# An antibody Fv against the C-terminal helix of a DNA-binding protein

## The covered surface

The binder, an antibody Fv, covers the end of a helix in a DNA-binding protein from Gammaproteobacteria, with Tyr67, Ile70, Asp71 and Asp72 at its centre. Around them lie Lys25, Leu26 and Leu27 on a second helix, and loop residues His14, Ser28, Arg29, Ser73 and Arg76. All structures here are models, and whether a substitution helps, harms or leaves binding alone is likewise a computed judgement, not a measurement.

Target sequence: MQLSSAAVDLPISHSPLLTLAELAKLLSRSPQGLRVSISANTEFGAALRRAKVKMGRRIYFKRTLIYQLIDDSTGR

Starting Fv, the first parent: VH: QVQLVQSGAELKKPGSSVKVSCKASGYTFTSHSMNWVKQAPGQGLEWIGRIKPSNGNTHYNQDFKDKATLTVDKSTNTAYMELSSLRSEDTAVYYCARRYDIALSDWGQGTLVTVSS VL: DIQMTQSPSTLSASVGDRVTITCKASENIGLLLSWYQQKPGKAPKLLIYGASRLQTGVPSRFSGSGSGTDFTLTISSLQPDDFATYYCGQNKDGSWTFGQGTKVEVK

Co-folded model of the target and the binder:
Amino acid sequence: MQLSSAAVDLPISHSPLLTLAELAKLLSRSPQGLRVSISANTEFGAALRRAKVKMGRRIYFKRTLIYQLIDDSTGR
Amino acid sequence: QVQLVQSGAELKKPGSSVKVSCKASGYTFTSHSMNWVKQAPGQGLEWIGRIKPSNGNTHYNQDFKDKATLTVDKSTNTAYMELSSLRSEDTAVYYCARRYDIALSDWGQGTLVTVSS
Amino acid sequence: DIQMTQSPSTLSASVGDRVTITCKASENIGLLLSWYQQKPGKAPKLLIYGASRLQTGVPSRFSGSGSGTDFTLTISSLQPDDFATYYCGQNKDGSWTFGQGTKVEVK
């Protein structure tokens, strides 16, 4: 009856939380590269950790904080 | 509803400066960065920089780092752009634009600055 | 500095035509691309953000696609109100650069 979201290749979701895979696609990074960045002692890494929400075994990122991170970014 | 109202057209001589204002309403001014964009006659869009009204932090396009200065007045919900040492290539329409989410969602009406040689 | 290249620079079309405009980034920008419409004497208006998400109030005949370096704006059936100049813009790393624009004009 209702389609599984896992069966459809959709653009950026509207949910308040981003999965690691969605964030990777948004930022043109690999999921593994993001995991490394989350652990790094950098401003980017600190911002990712601030946005991170762990729910059980899954990691999510607060959409609004990620959008702020992009605006604040100096990742050049 | 979001509104960005800019100051009126300016006619300037080379070597002078100009300060363009952008008064914001319809949203929380300190929650969204304000961007400035140049459009020379018959040309495309060129980003100048952005300012975060909450703390005054700026990020400039390198091409405008020595040309433009961005400020805000939180008490009047107004963003300002000052252009210094005006030259004929500074003749353009200048827009303020509010960033919402990941795009420039709301734009002022533009301010024509003309620098006559 | 990320360069954005649009094609074509000018496009002649008739009402009812399917219009396709492309935008190419000099490096991978993920989904951090937006499309703007500008009419003479007016400010740009946001149409599409996040490469493919339609801004509120924008007619559904507008659509965006692509990721990485290659992006497309499509107008499925051109209307008289759609004759304008279109810009793509990227904001990877908090800086903005725009394509040079595509003017869609009456054939």

Binder residues carry the prefix H: or L: and are numbered sequentially along each chain; residues without a prefix belong to the target. In the starting model, the heavy chain faces the acidic helix end with H:Arg50, H:Lys52 and H:Arg99, while the light chain lays L:Leu31 and L:Leu32 against Leu26.

## The acidic helix end and its neighbours

Trial 1 combines H:Ser33 to Asp, H:His59 to Asp and H:Arg99 to Ile. In the parent, H:Ser33 hydrogen-bonds to Asp71, H:His59 lies loosely near Ser73, and H:Arg99 forms a salt bridge with Asp71 and hydrogen-bonds to the backbone of Tyr67. The triple variant shows much poorer predicted binding, and the parent stays. No reliable pose emerges for it; a likely reason is repulsion between the added acids and the acidic helix end.

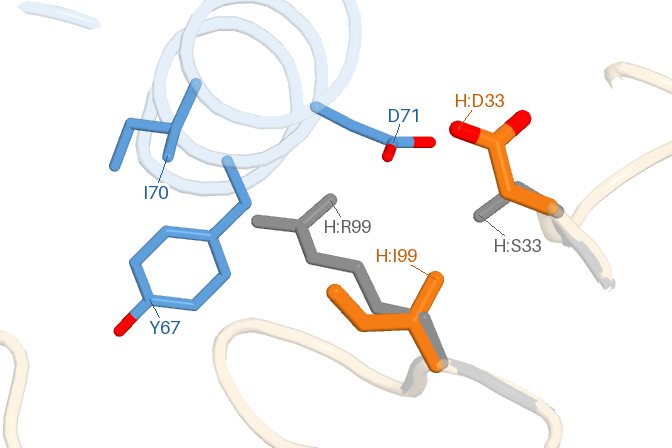
H:Arg99 to Ile and H:Ser33 to Asp, laid onto the earlier design's pose, with Tyr67, Ile70 and Asp71; old side chains are gray, new ones orange and target residues blue. Here and below, any dashes link polar atoms that lie close in one sampled model; the description keeps to bonds found in a majority of the models.

Trial 2 returns to H:Arg99, now to Ser, with L:Leu31 to Pro and L:Arg53 to Glu. L:Leu31 packs against Ile12, Lys25 and Leu26 and pairs with Leu26 backbone to backbone; L:Arg53 packs against Ile12 and His14 and hydrogen-bonds to His14. The computed flag on this combination is a possible affinity loss, so the parent is retained. The new contacts cannot be read with confidence, but rigid proline may disturb the loop that pairs with Leu26.

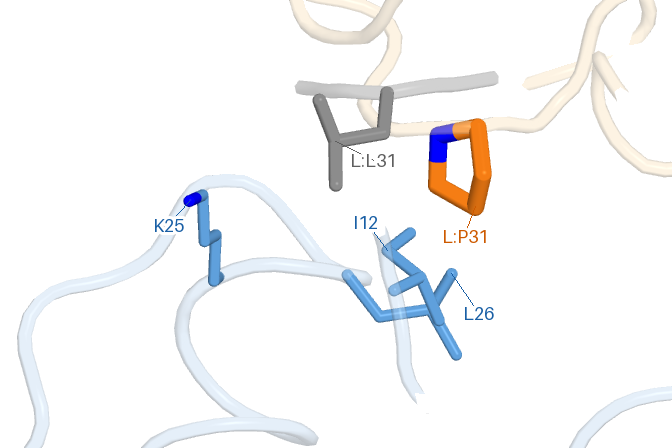
L:Leu31 to Pro, with Ile12, Lys25 and Leu26.

Trial 3 moves to CDR-L3, with L:Asn91 to Ile and L:Lys92 to Arg. Both old residues sit at the margin, L:Asn91 lightly against Ile70 and L:Lys92 lightly against Ser28. In this model, the pair appears to leave the binder worse at binding the target, and the parent is unchanged. The variant's placement is uncertain, and such slight parental contacts do not explain the loss.

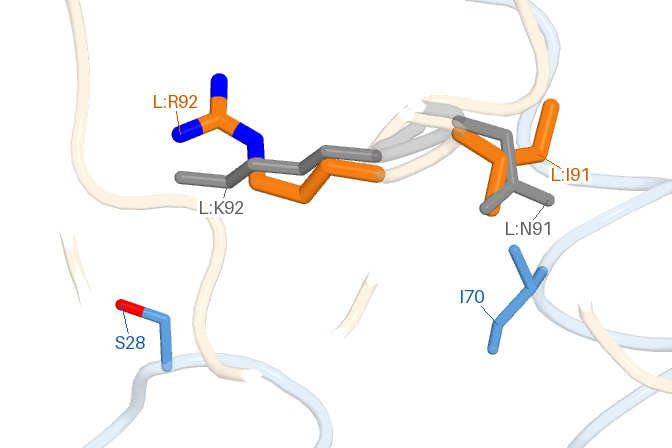
L:Lys92 to Arg and L:Asn91 to Ile, with Ser28 and Ile70.

Trial 4 pairs H:Lys52 to Asn with H:Ile102 to Gln. H:Lys52 forms a salt bridge with Asp72, and H:Ile102 packs against Tyr67. The annotation reads: probably a much worse binder, by prediction. The parent remains. Without a dependable pose, the inference rests on chemistry: neutral asparagine cannot replace lysine's charge opposite Asp72, and polar glutamine is a poor substitute for isoleucine against the tyrosine ring.

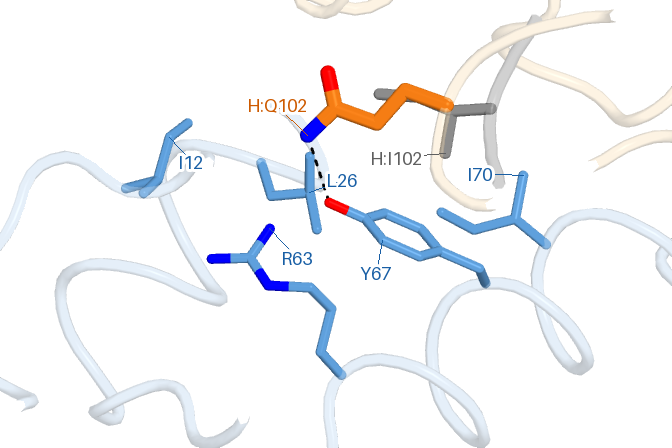
H:Ile102 to Gln, with Ile12, Leu26, Arg63, Tyr67 and Ile70.

Trial 5 combines H:Arg99 to Pro with L:Arg53 to Met, again altering the arginine at Asp71 and the one at His14. The predicted consequence is weakened binding, and the parent is kept. The modelled position of the variant is not trustworthy. Methionine, being nonpolar, probably cannot replace the hydrogen bond from L:Arg53 to His14, though either substitution could be responsible.

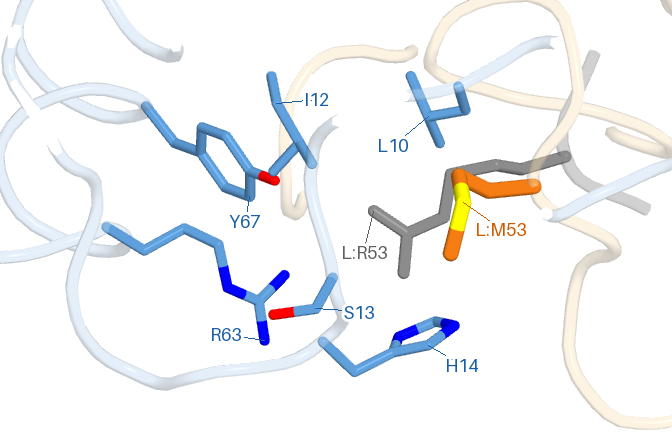
L:Arg53 to Met, with Leu10, Ile12, Ser13, His14, Arg63 and Tyr67.

## CDR-L1 and the heavy-chain contacts opposite

Trial 6 joins H:Ser33 to Asp with L:Ile29 to Val and L:Gly30 to Pro. The two light-chain residues lie close to Leu26 and Ser28, L:Gly30 also to Lys25, without firm contacts; H:Ser33 still hydrogen-bonds to Asp71. With these substitutions, the complex is predicted to form far less readily, and the parent stands. No settled arrangement is available to inspect. As in trial 1, an acid at H:33 would face Asp71, and charge repulsion is the simplest inference.

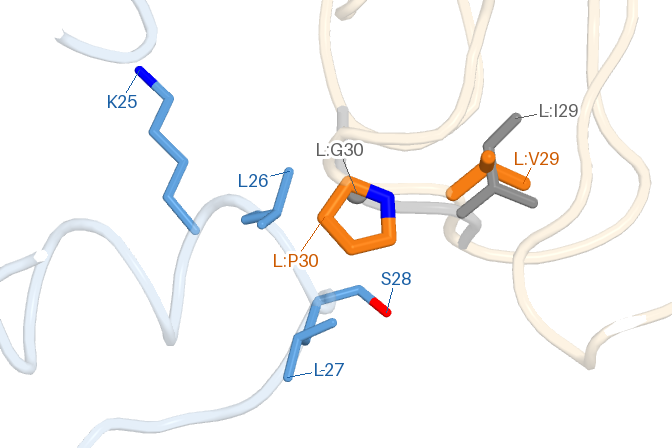
L:Gly30 to Pro and L:Ile29 to Val, laid onto the earlier design's pose, with Lys25, Leu26, Leu27 and Ser28.

Trial 7 contains H:Ser31 to Gly, H:Lys52 to Arg and L:Leu31 to Arg. H:Ser31 has no steady target contact, H:Lys52 holds its salt bridge with Asp72, and L:Leu31 rests on Ile12, Lys25 and Leu26. The variant shows poorer predicted binding, leaving the parent in place. Its new contacts are unresolved. H:Arg52 preserves the positive charge, so a likelier difficulty is L:Arg31, which puts a second positive charge beside Lys25.

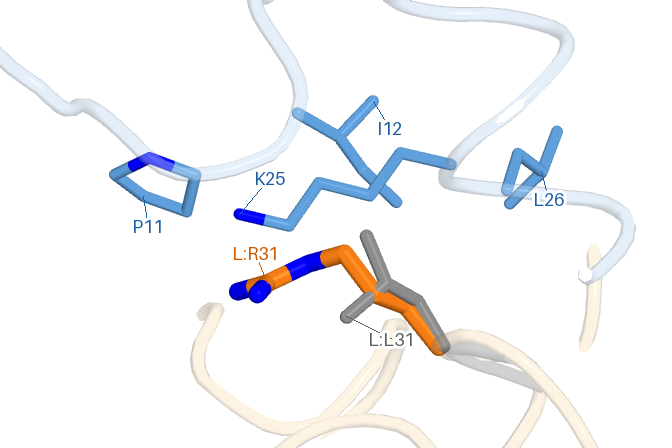
L:Leu31 to Arg, laid onto the earlier design's pose, with Pro11, Ile12, Lys25 and Leu26.

Trial 8 brings together H:Ser33 to Ile, H:Arg50 to Thr and L:Gly94 to Thr. H:Ser33 and H:Arg50 both engage Asp71, the arginine through a salt bridge and a hydrogen bond to its backbone; L:Gly94 pairs with Ile70 backbone to backbone. The computed flag is a large possible affinity loss, and the parent is carried on. The model cannot place the variant securely. Threonine is short and uncharged, and so probably a poor stand-in for H:Arg50.

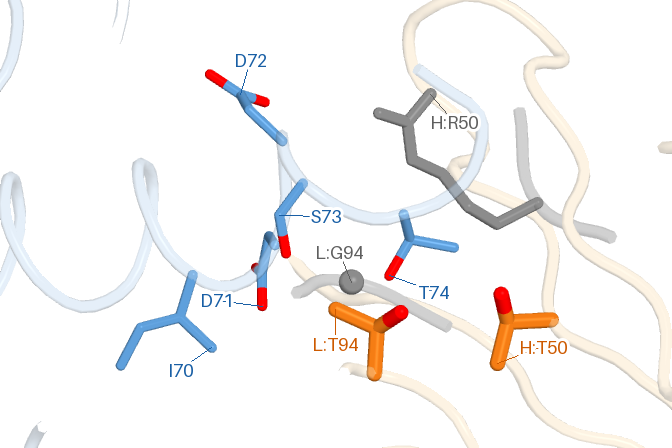
L:Gly94 to Thr and H:Arg50 to Thr, with Ile70, Asp71, Asp72, Ser73 and Thr74.

## CDR-H3 and the edge of CDR-L3

Trial 9 makes H:Arg99 to Met and L:Ser95 to Trp. The arginine has its salt bridge with Asp71, while L:Ser95 has no steady contact. In this model, the binder appears no better or worse at binding the target, and the parent stays. H:Met99 packs against Asp71, and L:Trp95 still finds no steady partner. H:Arg50 loses its salt bridge with Asp71 but hydrogen-bonds to the backbone of Ser73, and L:Lys92 gains a hydrogen bond to Ser28. These gains may offset the lost charge pairing.

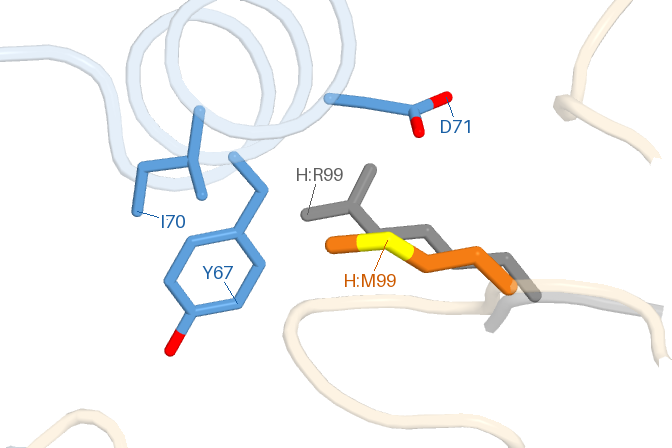
H:Arg99 to Met, with Tyr67, Ile70 and Asp71.

Trial 10 tests H:Ile102 to Leu with L:Asp93 to Ile. H:Ile102 packs against Tyr67, and L:Asp93 lies lightly near Ile70, Ser73 and Gly75. The annotation reads: probably a neutral change, as computed. The parent is retained. H:Leu102 keeps the packing on Tyr67, as expected of a nonpolar residue of similar size, and L:Ile93 packs against Thr74.

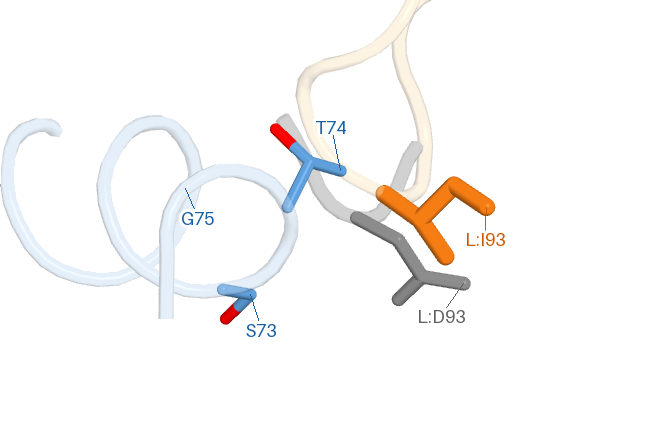
L:Asp93 to Ile, with Ser73, Thr74 and Gly75.

Trial 11 combines H:Arg99 to Ala, H:Asp101 to Met and L:Gly94 to Leu. H:Arg99 engages Asp71 and Tyr67, H:Asp101 packs against Tyr67, and L:Gly94 pairs with the backbone of Ile70. The predicted consequence is strengthened binding, and this variant becomes the parent. H:Ala99 still packs against Asp71; H:Met101 packs against Tyr67 and makes a backbone hydrogen bond to Asp71; L:Leu94 packs against Ser73 and Thr74. H:Ile102 now also reaches Ile70. Polar contacts from H:Ser33 and H:Arg50 to Asp71 disappear, so the added nonpolar packing perhaps outweighs them. The three substitutions cannot be ranked.

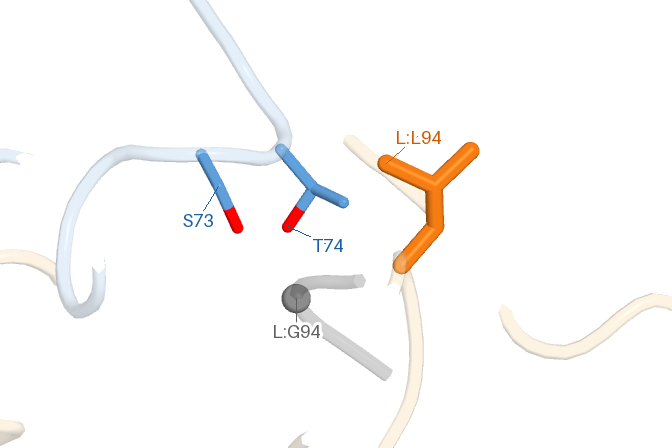
L:Gly94 to Leu, with the old binder laid onto the new pose, beside Ser73 and Thr74.

## Asp71, Asp72 and the nonpolar centre

Trial 12 introduces H:Ser33 to Pro and L:Asn91 to Ile. In the new parent, H:Ser33 hydrogen-bonds to Asp72, and L:Asn91 only grazes Ile70. With both substitutions, the complex is predicted to form more readily, and the variant becomes the parent. H:Pro33 packs against Asp71 and Asp72, while L:Ile91 remains a light neighbour of Ile70. L:Arg53 regains its packing and hydrogen bond to His14. The broader contact at H:33 may contribute, but the pair is not separated.

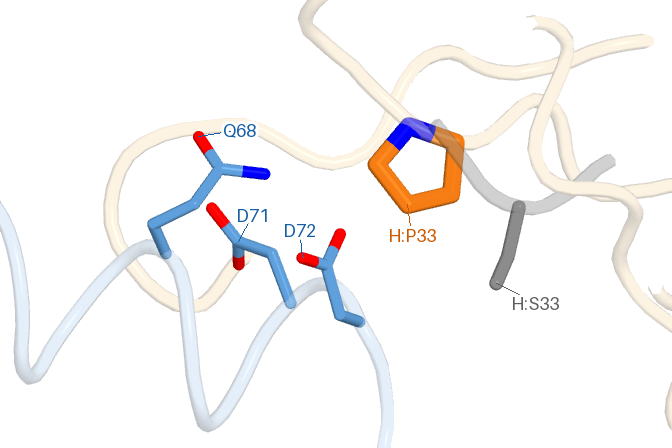
H:Ser33 to Pro, with Gln68, Asp71 and Asp72.

Trial 13 reverses H:Pro33 to Ser and adds H:Met101 to Tyr. The proline packs against both aspartates; the methionine packs against Tyr67 and hydrogen-bonds to Asp71 through its backbone. The variant shows poorer predicted binding, so the parent holds. H:Tyr101 reproduces both methionine contacts, and H:Ser33 recovers its hydrogen bond to Asp72. The lost proline packing is one possible reason, although the bulkier tyrosine may also matter.

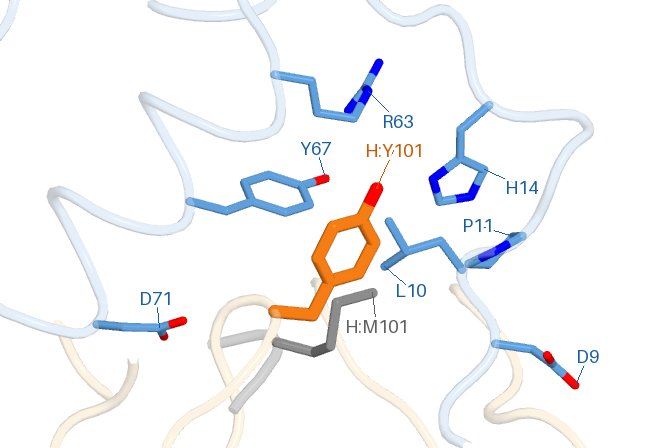
H:Met101 to Tyr, with Asp9, Leu10, Pro11, His14, Arg63, Tyr67 and Asp71.

Trial 14 contains H:Pro33 to Val, H:Arg50 to Leu and L:Leu32 to Asn. H:Pro33 packs against the aspartates, H:Arg50 hydrogen-bonds to Ser73, and L:Leu32 packs against Leu26 and Ile70. The computed flag is a large possible affinity loss, and the parent stays. No firm contacts can be assigned to the variant. Asparagine probably places an unsuited polar group between two nonpolar target residues, but its share of the loss is unknown.

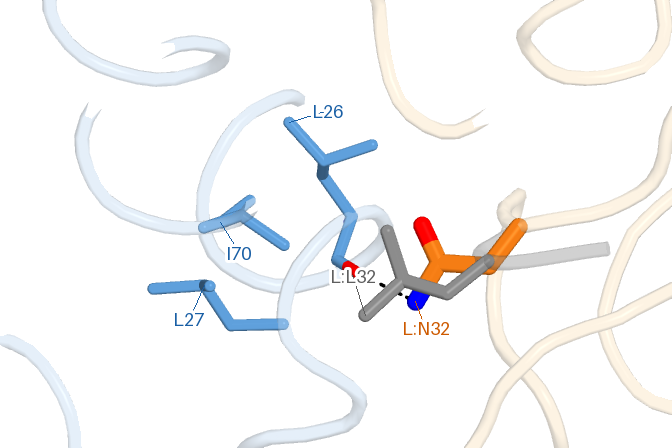
L:Leu32 to Asn, with Leu26, Leu27 and Ile70.

## CDR-L3 beside Ser28 and Arg76

Trial 15 makes L:Lys92 to Arg and L:Asp93 to Gly. L:Lys92 hydrogen-bonds to Ser28, and L:Asp93 has no steady contact. In this model, the binder appears better at binding the target, and the variant is carried forward. L:Arg92 packs against Leu27, hydrogen-bonds to its backbone, and makes a backbone hydrogen bond to Arg76; L:Gly93 makes another to Arg76. These added contacts plausibly outweigh the like charge of nearby Arg29.

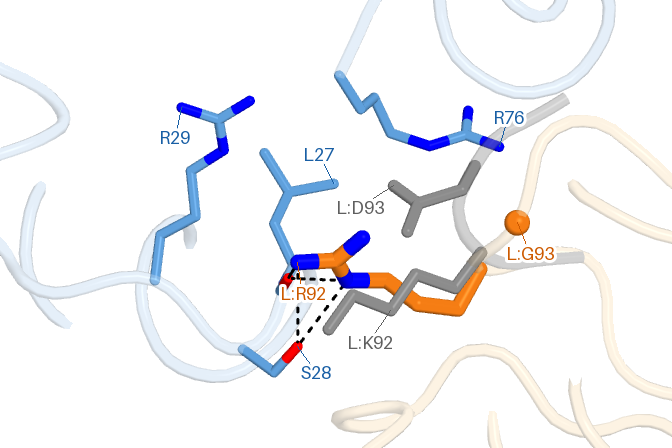
L:Lys92 to Arg and L:Asp93 to Gly, with Leu27, Ser28, Arg29 and Arg76.

## The complete interface

The variant from trial 15 is the best design overall, with binding predicted to be far stronger than that of the starting Fv.

Final Fv: VH: QVQLVQSGAELKKPGSSVKVSCKASGYTFTSHPMNWVKQAPGQGLEWIGRIKPSNGNTHYNQDFKDKATLTVDKSTNTAYMELSSLRSEDTAVYYCARAYMIALSDWGQGTLVTVSS VL: DIQMTQSPSTLSASVGDRVTITCKASENIGLLLSWYQQKPGKAPKLLIYGASRLQTGVPSRFSGSGSGTDFTLTISSLQPDDFATYYCGQIRGLSWTFGQGTKVEVK

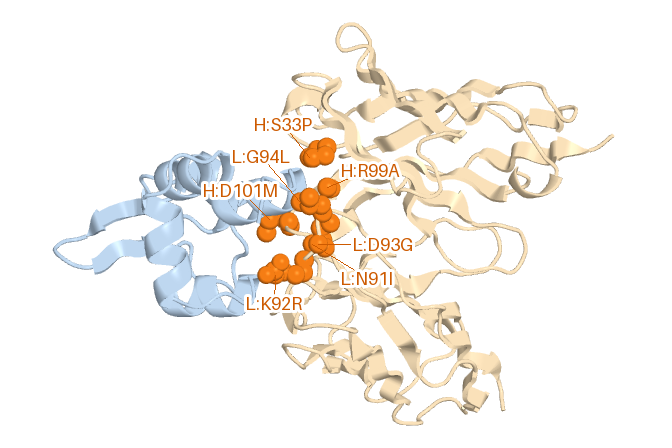
The whole final complex, with the target pale blue, the binder pale orange and the side chains that differ from the start as orange spheres.

## What this target wants from a binder

At the acidic helix end, the predictions favor a compact, uncharged residue at H:33. Proline, packed against Asp71 and Asp72, appears in the best design, whereas aspartate accompanies a large predicted loss both times it is tried. Arginine at H:50 and lysine at H:52 are best kept: every combination replacing either one is predicted to bind worse, though none isolates the position. H:99 is more permissive. Its arginine is not essential, since methionine occurs in a neutral pair and alanine in an improved triple.

Tyr67 and Ile70 call for nonpolar side chains. Methionine suits H:101 in the best design, and isoleucine or leucine serves at H:102, while glutamine there belongs to a much weaker pair. On the light chain, leucine at L:31 and L:32 covers Leu26; proline, arginine or asparagine in these places accompanies predicted losses. Arginine at L:53 is worth keeping for His14, as both replacements occur in weakened variants.

CDR-L3 depends most on context. L:Ile91 and L:Arg92 together accompany a loss in the starting Fv, yet each later joins a predicted gain. Leucine at L:94 and glycine at L:93 also belong to improved combinations, so these positions are best judged alongside their neighbours. Overall, the predictions favor nonpolar packing at the centre, positive charge kept at H:50 and H:52, and no added acid facing Asp71 and Asp72.